Scientist: The target is the Rho-binding antiterminator from Xanthomonadaceae.

Target sequence: MNATYVPIDCEFHDVLEATATTGRLVSIEYLDTSGQQQTVQARISDLQAHGGEEHMLLDDGSRIRLDAIVSVDGVRLQSDRIRSE

Starting minibinder: SINREEAKKYGIRLLRVLRRILRKKGLSMSEADRLKERLERAEPGSDEAIEIFMILYRRVREESPRSRELADLIYRKVFGN

Computed backbone of the complex, before any changes:
């Protein structure tokens, strides 16, 4: 989706920073550009900021916009755009 | 054992955390911007990179219990257990 980027909650940003720092393998659920949920197993290599948007870089070469993340190892990120329950 | 070469990399990570905290609180970015310039110029493993890393570590560590835990995790990547 070409939705306007919405910064994620600071607590979940800290979770991502810690995950990148430890280098542990995690299960990431995210919404792709078509709005479909995808799951990937990866290590987070880094977090990046470009043009006011933030992405995480995975060790498989993928880049995922932070506001598209649904969960990391089952821990949901709180975002107004990820709404159901 | 010290991973001096990593101090610049992990300093950049601490800087990213600090900037997010400052932005959320609506505080000035001027100090963070000056530290960014110094860190970018510093050679990996240099005393300057270590000094800047320690400044950033202390600043992030002070902000909250959660920030302290993250800063300490990052600190251990540079200085070991």
């Amino acid at each position: 989706m070409n939705a306007t980027y919405v910064p994620i909650d600071c607590e979940f940003h800290d979770v991502l920073e810690a995950t990148a720092t430890t280098g542990r393998l995690v299960s990431i659920e995210y919404l792709d550009t078509s709005g479909q949920q995808q799951t990937v197993q990866a290590r987070i290599s880094d977090l990046q900021a470009h043009g006011g948007e933030e992405h995480m870089l995975l060790d498989d070469g993928s880049r995922i916009r932070l506001d598209a993340i649904v969960s990391v190892d089952g821990v949901r990120l709180q975002s107004d755009r990820i709404r159901s329950e | 054992s010290i991973n001096r070469e990593e101090a610049k990399k992990y300093g950049i990570r601490l800087l990213r955390v600090l900037r997010r905290i400052l932005r959320k609180k609506g505080l000035s970015m001027s100090e963070a911007d000056r530290l960014k310039e110094r860190l970018e110029r510093a050679e990996p493993g240099s005393d300057e990179a270590i000094e800047i890393f320690m400044i950033l570590y202390r600043r992030v560590r002070e902000e909250s219990p959660r920030s302290r835990e993250l800063a300490d995790l990052i600190y251990r990547k540079v200085f070991g257990n």

Colleague: All the structures and binding outcomes discussed here are computed, not measured.

Scientist: The first mutant changes the binder's arginine 66 to alanine. In helix 4, Arg66 lies against the target's Glu11 and Asp14 and forms salt bridges with both. What happens?

Colleague: Predicted affinity decreases, so the starting sequence remains the working design. Ala66 makes no lasting contact, and the binder's Arg20 trades a hydrogen bond to the target's Ile8 backbone for one to its His13. The likely cost is losing a positive charge beside two carboxylates.

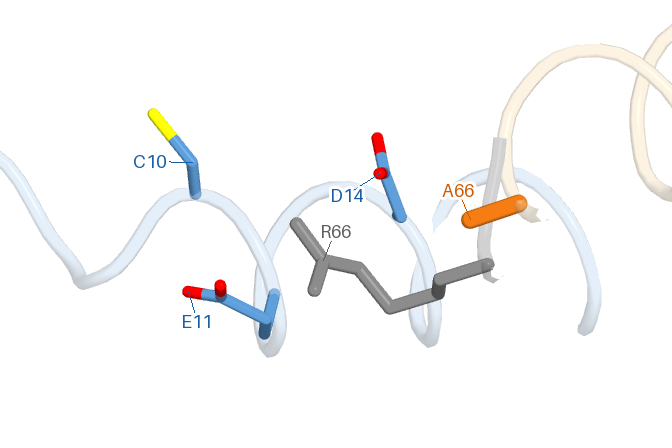
Arginine 66 to alanine, with the old side chain in gray, the new one in orange and the target's Cys10, Glu11 and Asp14 in blue. These views use one predicted model apiece and draw its polar contacts as dashes; the text goes by what most predictions agree on, which may be fewer bonds.

Scientist: What about valine 17 to asparagine, in helix 1? The valine rests on the target's Glu17.

Colleague: That is predicted to be very damaging, and it is dropped. The model finds no reliable way to dock this mutant, so there are no new contacts to explain the result.

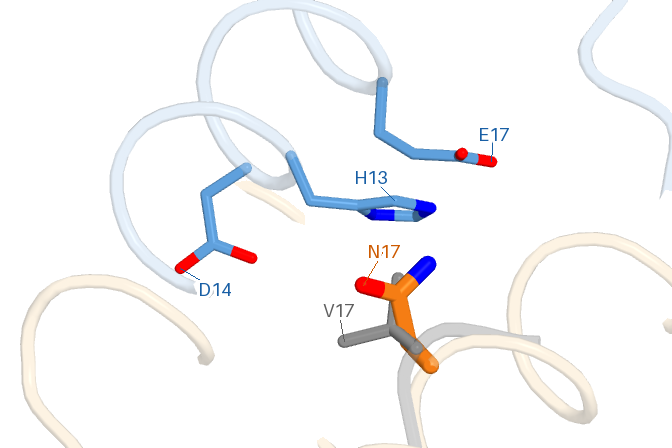
Valine 17 to asparagine, near the target's His13, Asp14 and Glu17.

Scientist: Next come arginine 16 to tyrosine, leucine 70 to phenylalanine and leucine 73 to threonine. Arg16 pairs with the target's Glu17 and Asp46, touches its Leu47 and hydrogen-bonds to that residue's backbone. Leu70 covers target Asp14, Glu17 and Ala18, while Leu73 covers target Ala18, Thr21 and Thr22.

Colleague: This mutant is far less likely to bind, by the model, and its placement is uncertain. Lost charge pairing and altered packing could both contribute, but their effects can't be separated.

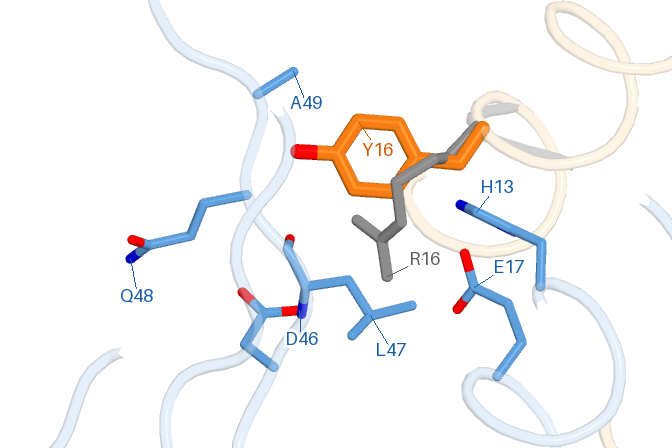
Arginine 16 to tyrosine, overlaid on the earlier pose beside target Glu17, Asp46 and Leu47.

Scientist: And isoleucine 50 to valine and methionine 54 to isoleucine in helix 3, with serine 67 to lysine in helix 4? None of the old residues touches the target consistently.

Colleague: Together they are predicted to stabilize the complex, and this becomes the working design. Lys67 lies against the target's Asp14 and forms a salt bridge with it, while Val50 and Ile54 stay off the interface. The binder's Arg66 lets go of that aspartate, and its Arg13 loses a hydrogen bond to the target's Ala20 backbone. Another positive charge plausibly suits this acidic patch, though the helix 3 mutations may also matter.

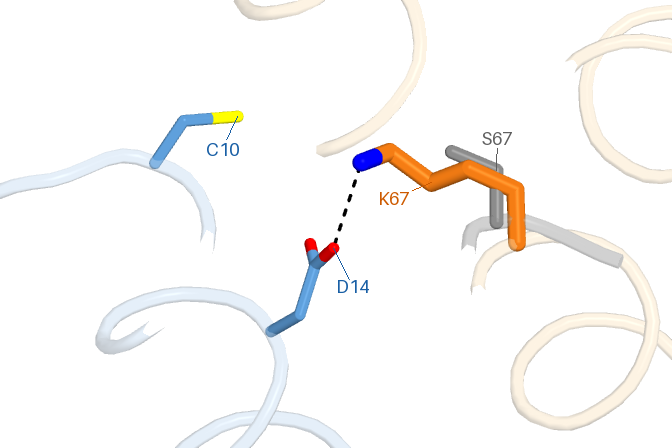
Serine 67 to lysine, with the target's Cys10 and Asp14.

Scientist: Now take arginine 13 to asparagine, arginine 20 to threonine and lysine 67 to aspartate. Arg13 bridges to the target's Glu17 and Asp46, touches its Ala20 and hydrogen-bonds to its Thr21. Arg20 pairs with target Glu54, leans on its His13 and bonds to its Ile8 backbone. Lys67 holds target Asp14.

Colleague: Predicted affinity decreases sharply, and no convincing complex emerges. Three positive charges leave an acidic surface, and the new aspartate would probably repel the target's Asp14.

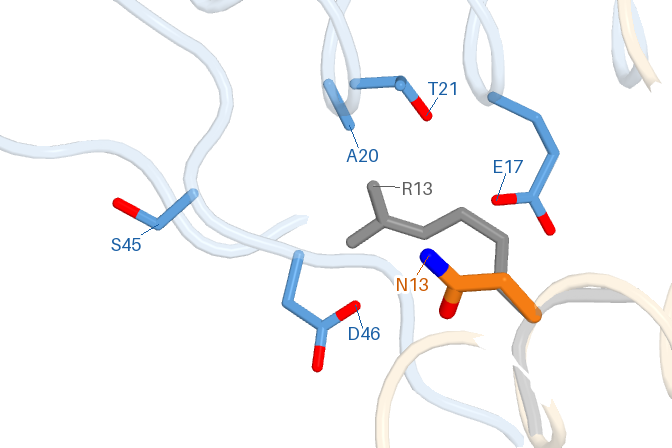
Arginine 13 to asparagine, superimposed on the earlier pose near target Glu17, Thr21 and Asp46.

Scientist: What does valine 17 to asparagine do in the present working design? The valine still sits against the target's Glu17.

Colleague: It is far inferior by the score, so valine stays. The binder has no dependable position on the target, which leaves the cause unclear.

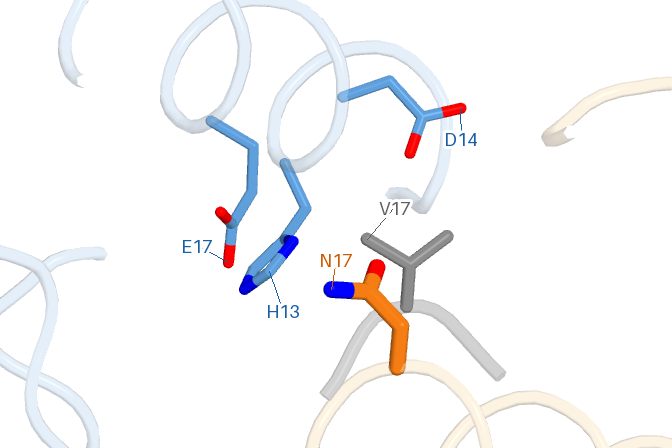
Valine 17 to asparagine, shown with target His13, Asp14 and Glu17.

Scientist: How about glutamate 37 to arginine? It is in helix 2, with no regular partner on the target.

Colleague: The mutation is predicted to be tolerated, with about the same result, and isn't kept. Arg37 finds no partner either, so this position seems too remote for its charge to matter much.

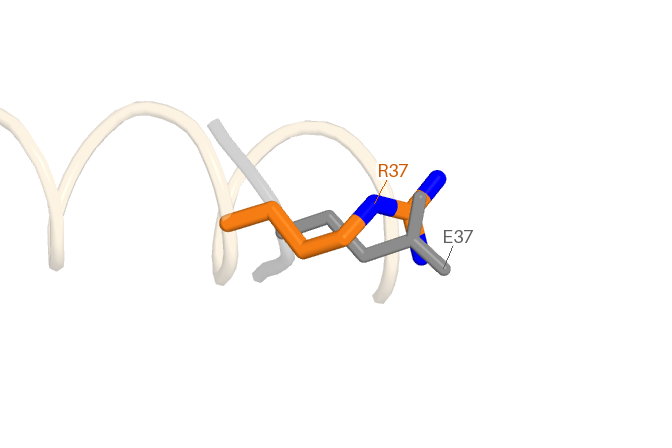
Glutamate 37 to arginine, with no target residue near enough to draw.

Scientist: Consider glycine 11 to alanine in helix 1, serine 28 to aspartate in a loop, and isoleucine 54 to glutamate. All three positions are off the interface.

Colleague: The combination is predicted to destabilize the complex and is set aside. The new residues stay clear of the target, but other contacts shift. The binder's Arg13 exchanges its salt bridge with target Glu17 for hydrogen bonds to the backbone of target Ala20 and Ser45. Its Arg20 loses the bond to target Ile8, and its Lys67 no longer packs against target Asp14. An indirect effect through the binder's fold or overall charge is possible.

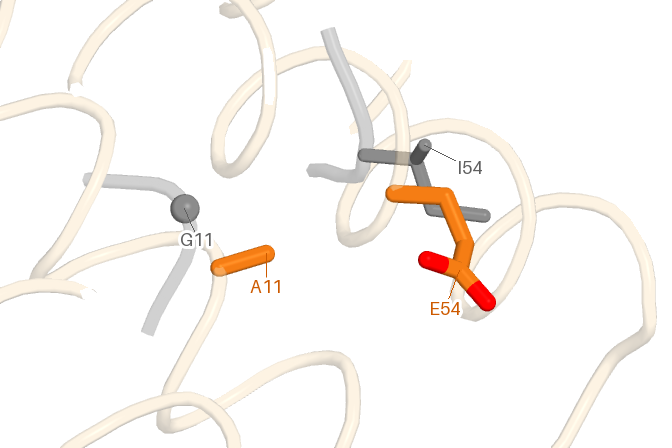
Glycine 11 to alanine and isoleucine 54 to glutamate, with no target residue in range.

Scientist: What of arginine 16 to lysine alone? The arginine bridges the target's Glu17 and Asp46, and both touches and hydrogen-bonds to its Leu47.

Colleague: The model makes this mutant less likely to bind, so arginine stays. Lys16 keeps the bridge to target Asp46 and the backbone bond to target Leu47, but loses the other bridge and the packing. The binder's Arg13 also loses its bridge to target Glu17, gaining a backbone bond to target Ser45. Charge alone seems insufficient: arginine's broad guanidinium group can engage more partners than lysine's single amino group.

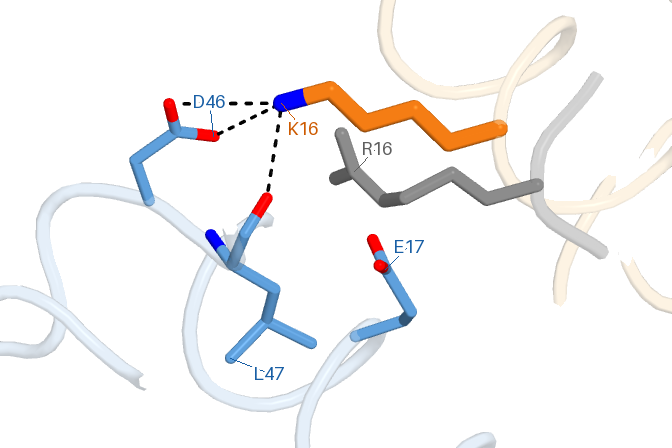
Arginine 16 to lysine, among the target's Glu17, Asp46 and Leu47.

Scientist: Another mutant combines arginine 13 to phenylalanine, arginine 20 to glutamate and leucine 70 to arginine. Between them, the old arginines pair with target Glu17, Asp46 and Glu54, and the leucine lies across target Asp14, Glu17 and Ala18.

Colleague: It is predicted to be severely damaging, with no trustworthy binding arrangement. Phenylalanine can't form salt bridges, and the binder's Glu20 would probably face a like charge, but no single mutation can be blamed from this alone.

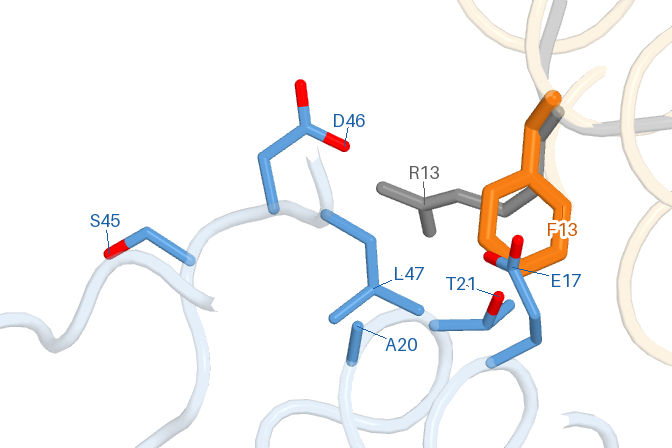
Arginine 13 to phenylalanine, placed on the earlier pose by target Glu17, Ala20 and Asp46.

Scientist: And leucine 70 to arginine by itself, over the target's Asp14, Glu17 and Ala18?

Colleague: Predicted affinity decreases steeply, and the model can't settle on a pose. Despite the neighboring acids, this spot probably needs a compact nonpolar group that fits against the target's Ala18 and the carbon portions of those acidic side chains.

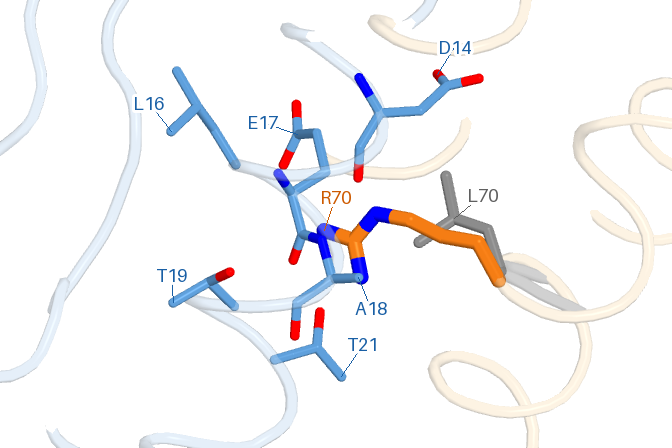
Leucine 70 to arginine, overlaid on the earlier pose with target Asp14, Glu17 and Ala18.

Scientist: What happens with proline 44 to glutamate, in a loop that doesn't engage the target?

Colleague: Predicted affinity is essentially unchanged, and the working design keeps proline. Glu44 makes no stable contact either, which fits the neutral result.

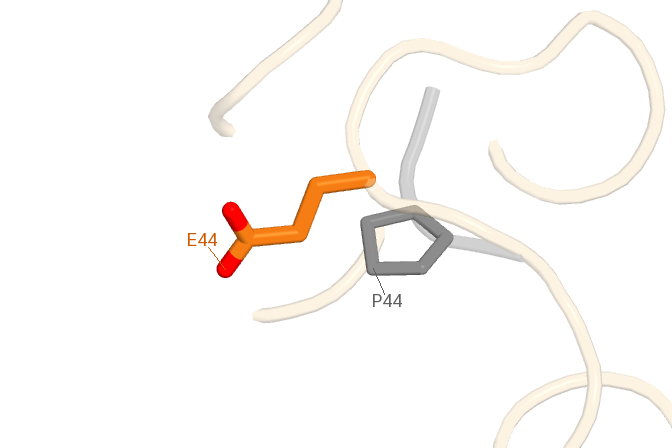
Proline 44 to glutamate, with no target residue close enough to show.

Scientist: Suppose proline 44 to glutamate comes with glutamate 5 to methionine and tyrosine 10 to histidine, both in helix 1. Of the old residues, only Tyr10 reaches the target, grazing its Thr21.

Colleague: That set is predicted to be advantageous, and all three mutations enter the working design. His10 still only brushes target Thr21, and Met5 and Glu44 have no steady partners, so the contacts don't explain the gain. Since Glu44 was neutral alone, one or both helix 1 mutations probably contribute.

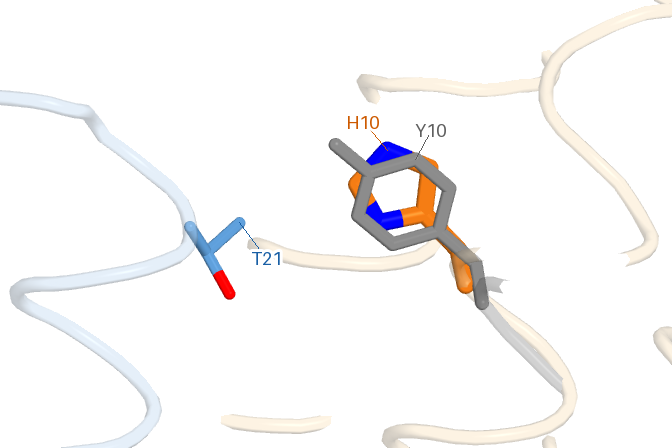
Tyrosine 10 to histidine, beside the target's Thr21.

Scientist: Next are arginine 16 to valine, arginine 20 to glutamate and leucine 70 to lysine. Arg16 holds target Glu17, Asp46 and Leu47, Arg20 holds target Ile8, His13 and Glu54, and Leu70 covers the patch around target Ala18.

Colleague: They are predicted to destabilize the complex greatly, leaving no credible docking. The likely causes are lost salt bridges along helix 1 and a charge replacing the leucine's nonpolar contact.

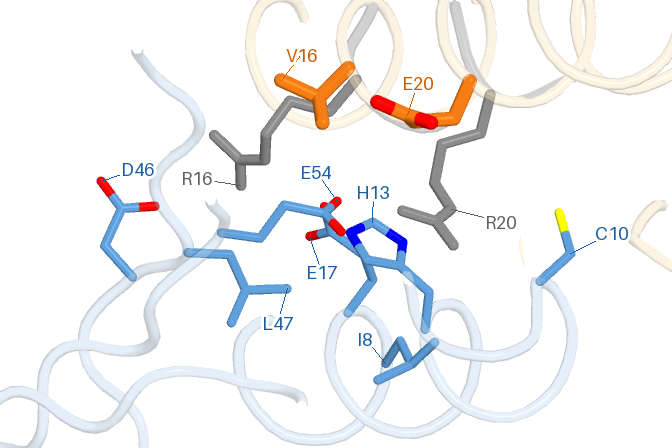
Arginine 20 to glutamate and arginine 16 to valine, set on the earlier pose near target His13, Glu17, Asp46 and Glu54.

Scientist: How does leucine 22 to phenylalanine fare? It belongs to helix 1 but has no persistent target contact.

Colleague: It is about level by the score and isn't carried forward. Phe22 remains outside the interface. The binder's Arg13 gains a backbone bond to target Ala20 while its Val17 slips off target Glu17, apparently with little net effect.

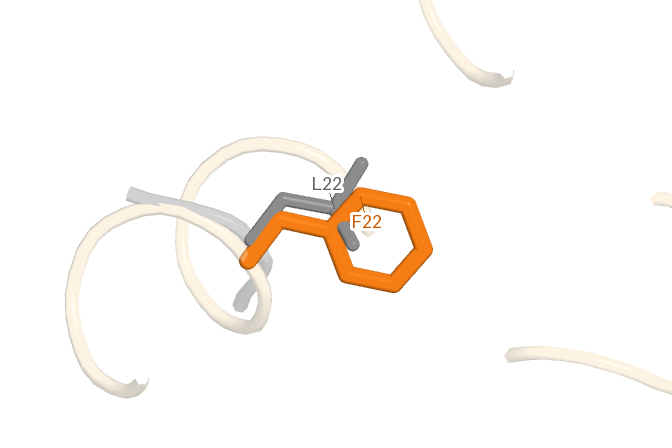
Leucine 22 to phenylalanine, with no target residue within drawing distance.

Scientist: What about arginine 13 to glutamine, lysine 24 to leucine and lysine 67 to glutamate? Arg13 now pairs with the target's Glu17, touches its Ala20 and Thr21, and hydrogen-bonds to that threonine. Lys24 skims target Cys10, and Lys67 pairs with target Asp14.

Colleague: By the model, this mutant is much less likely to bind, and its orientation is unresolved. Two salt-bridging groups disappear, and the new glutamate plausibly repels the target's Asp14.

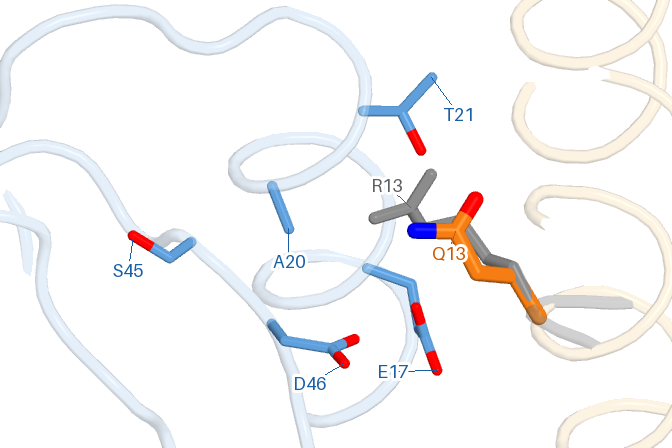
Arginine 13 to glutamine, superimposed on the earlier pose beside target Glu17, Ala20 and Thr21.

Scientist: And valine 17 to asparagine in the current working design, where the valine again rests on the target's Glu17?

Colleague: Predicted affinity increases, and the mutation joins the working design. Asn17 hydrogen-bonds to target Glu17. The binder's Arg66 gains packing against target Glu11 and Asp14 and a salt bridge to the latter, while its Arg13 loses the hydrogen bond to target Thr21. An amide can donate a hydrogen bond to a carboxylate, but that can't be the whole explanation, because the same mutation fares very badly in the earlier backgrounds. It may depend on the binder's Met5, His10 or Glu44, though the contacts don't show how.

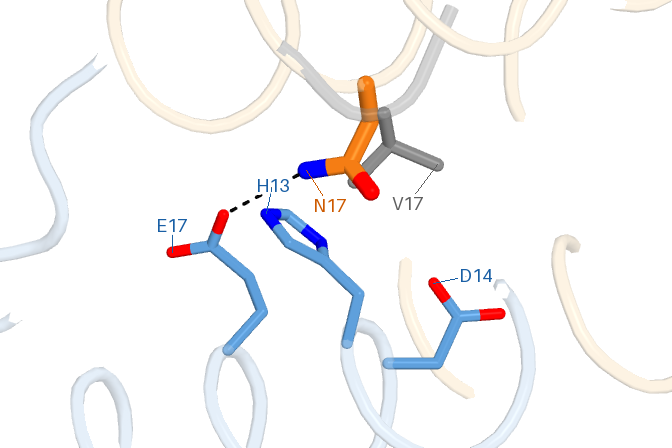
Valine 17 to asparagine, alongside the target's His13, Asp14 and Glu17.

Scientist: Take arginine 16 to valine, arginine 20 to lysine and arginine 66 to glutamate. The old salt bridges run from Arg16 to target Glu17 and Asp46, from Arg20 to target Glu54, and from Arg66 to target Glu11 and Asp14.

Colleague: The result is far inferior by the score, with no well-defined complex. Lys20 preserves its charge, but Val16 has none and Glu66 reverses it, which probably spoils the match to the target's acids.

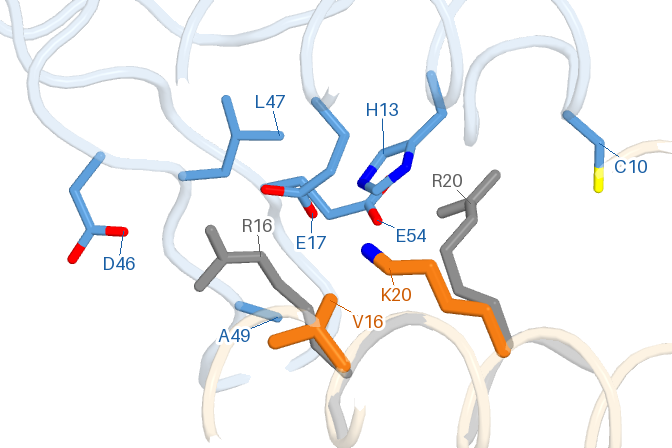
Arginine 20 to lysine and arginine 16 to valine, laid over the earlier pose with target Glu17, Asp46 and Glu54.

Scientist: How about isoleucine 12 to glutamine, asparagine 17 to leucine and arginine 66 to serine? Ile12 is off the interface, Asn17 bonds to target Glu17, and Arg66 pairs with target Glu11 and Asp14.

Colleague: These are predicted to be damaging together and aren't adopted. Gln12 and Ser66 have no lasting contacts, and Leu17 only grazes target His13, Asp14 and Glu17. Losing Arg66 could account for the decline, as in the alanine mutant, though the other mutations may share in it.

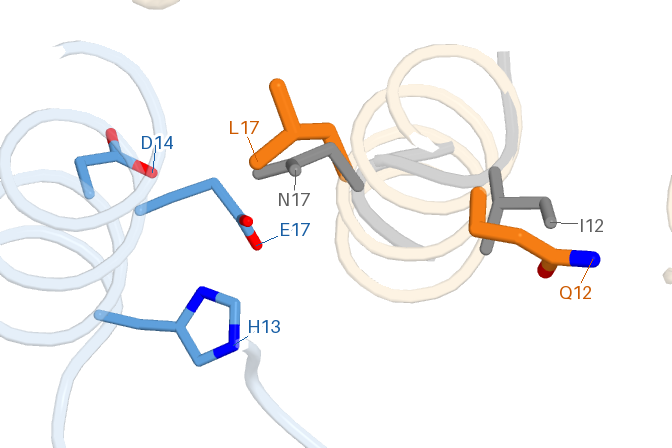
Asparagine 17 to leucine and isoleucine 12 to glutamine, near target His13, Asp14 and Glu17.

Scientist: Which design comes out best overall?

Colleague: The working design carrying Met5, His10, Asn17, Glu44, Val50, Ile54 and Lys67. It is far superior to the start by the score, and its interface is predicted with confidence.

Final sequence: SINRMEAKKHGIRLLRNLRRILRKKGLSMSEADRLKERLERAEEGSDEAVEIFIILYRRVREESPRKRELADLIYRKVFGN

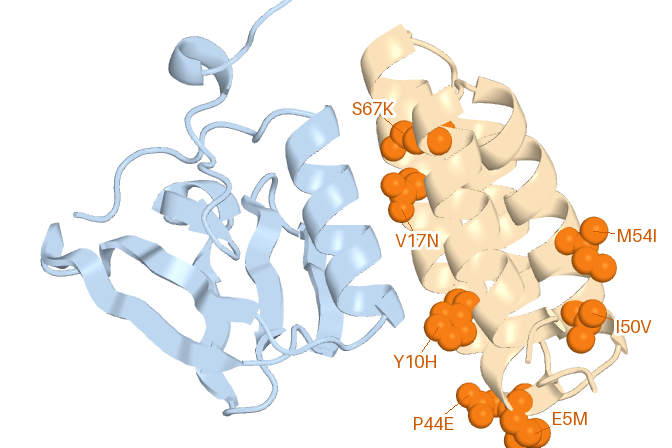
The whole final complex, with the target in pale blue, the binder in pale orange and the side chains that differ from the start as orange spheres.

Scientist: So what does this target want from a binder?

Colleague: The predictions favor positive side chains that reach its acids, next to a nonpolar patch. On binder helix 1, Arg13 pairs with target Glu17, Arg16 with target Glu17 and Asp46, and Arg20 with target Glu54. The latter two arginines also hydrogen-bond to the target's backbone. Asparagine at binder position 17 adds a bond to target Glu17, but is favored only in the background containing Met5, His10 and Glu44.

On binder helix 4, Arg66 and Lys67 meet the acidic patch formed by target Glu11 and Asp14. The binder's Leu70 and Leu73 cover the surface around target Ala18, and its Ile74 and Lys77 rest on target Thr21, although no mutant tests those last two binder positions.

The predictions argue against shortening Arg66 to alanine, swapping Arg16 even for lysine, or putting a charge at position 70. Acidic residues at binder positions 20, 66 and 67 also look unfavorable, though they appear only alongside other mutations. Positive charge seems to help where it meets a target carboxylate while leaving the nonpolar contacts intact.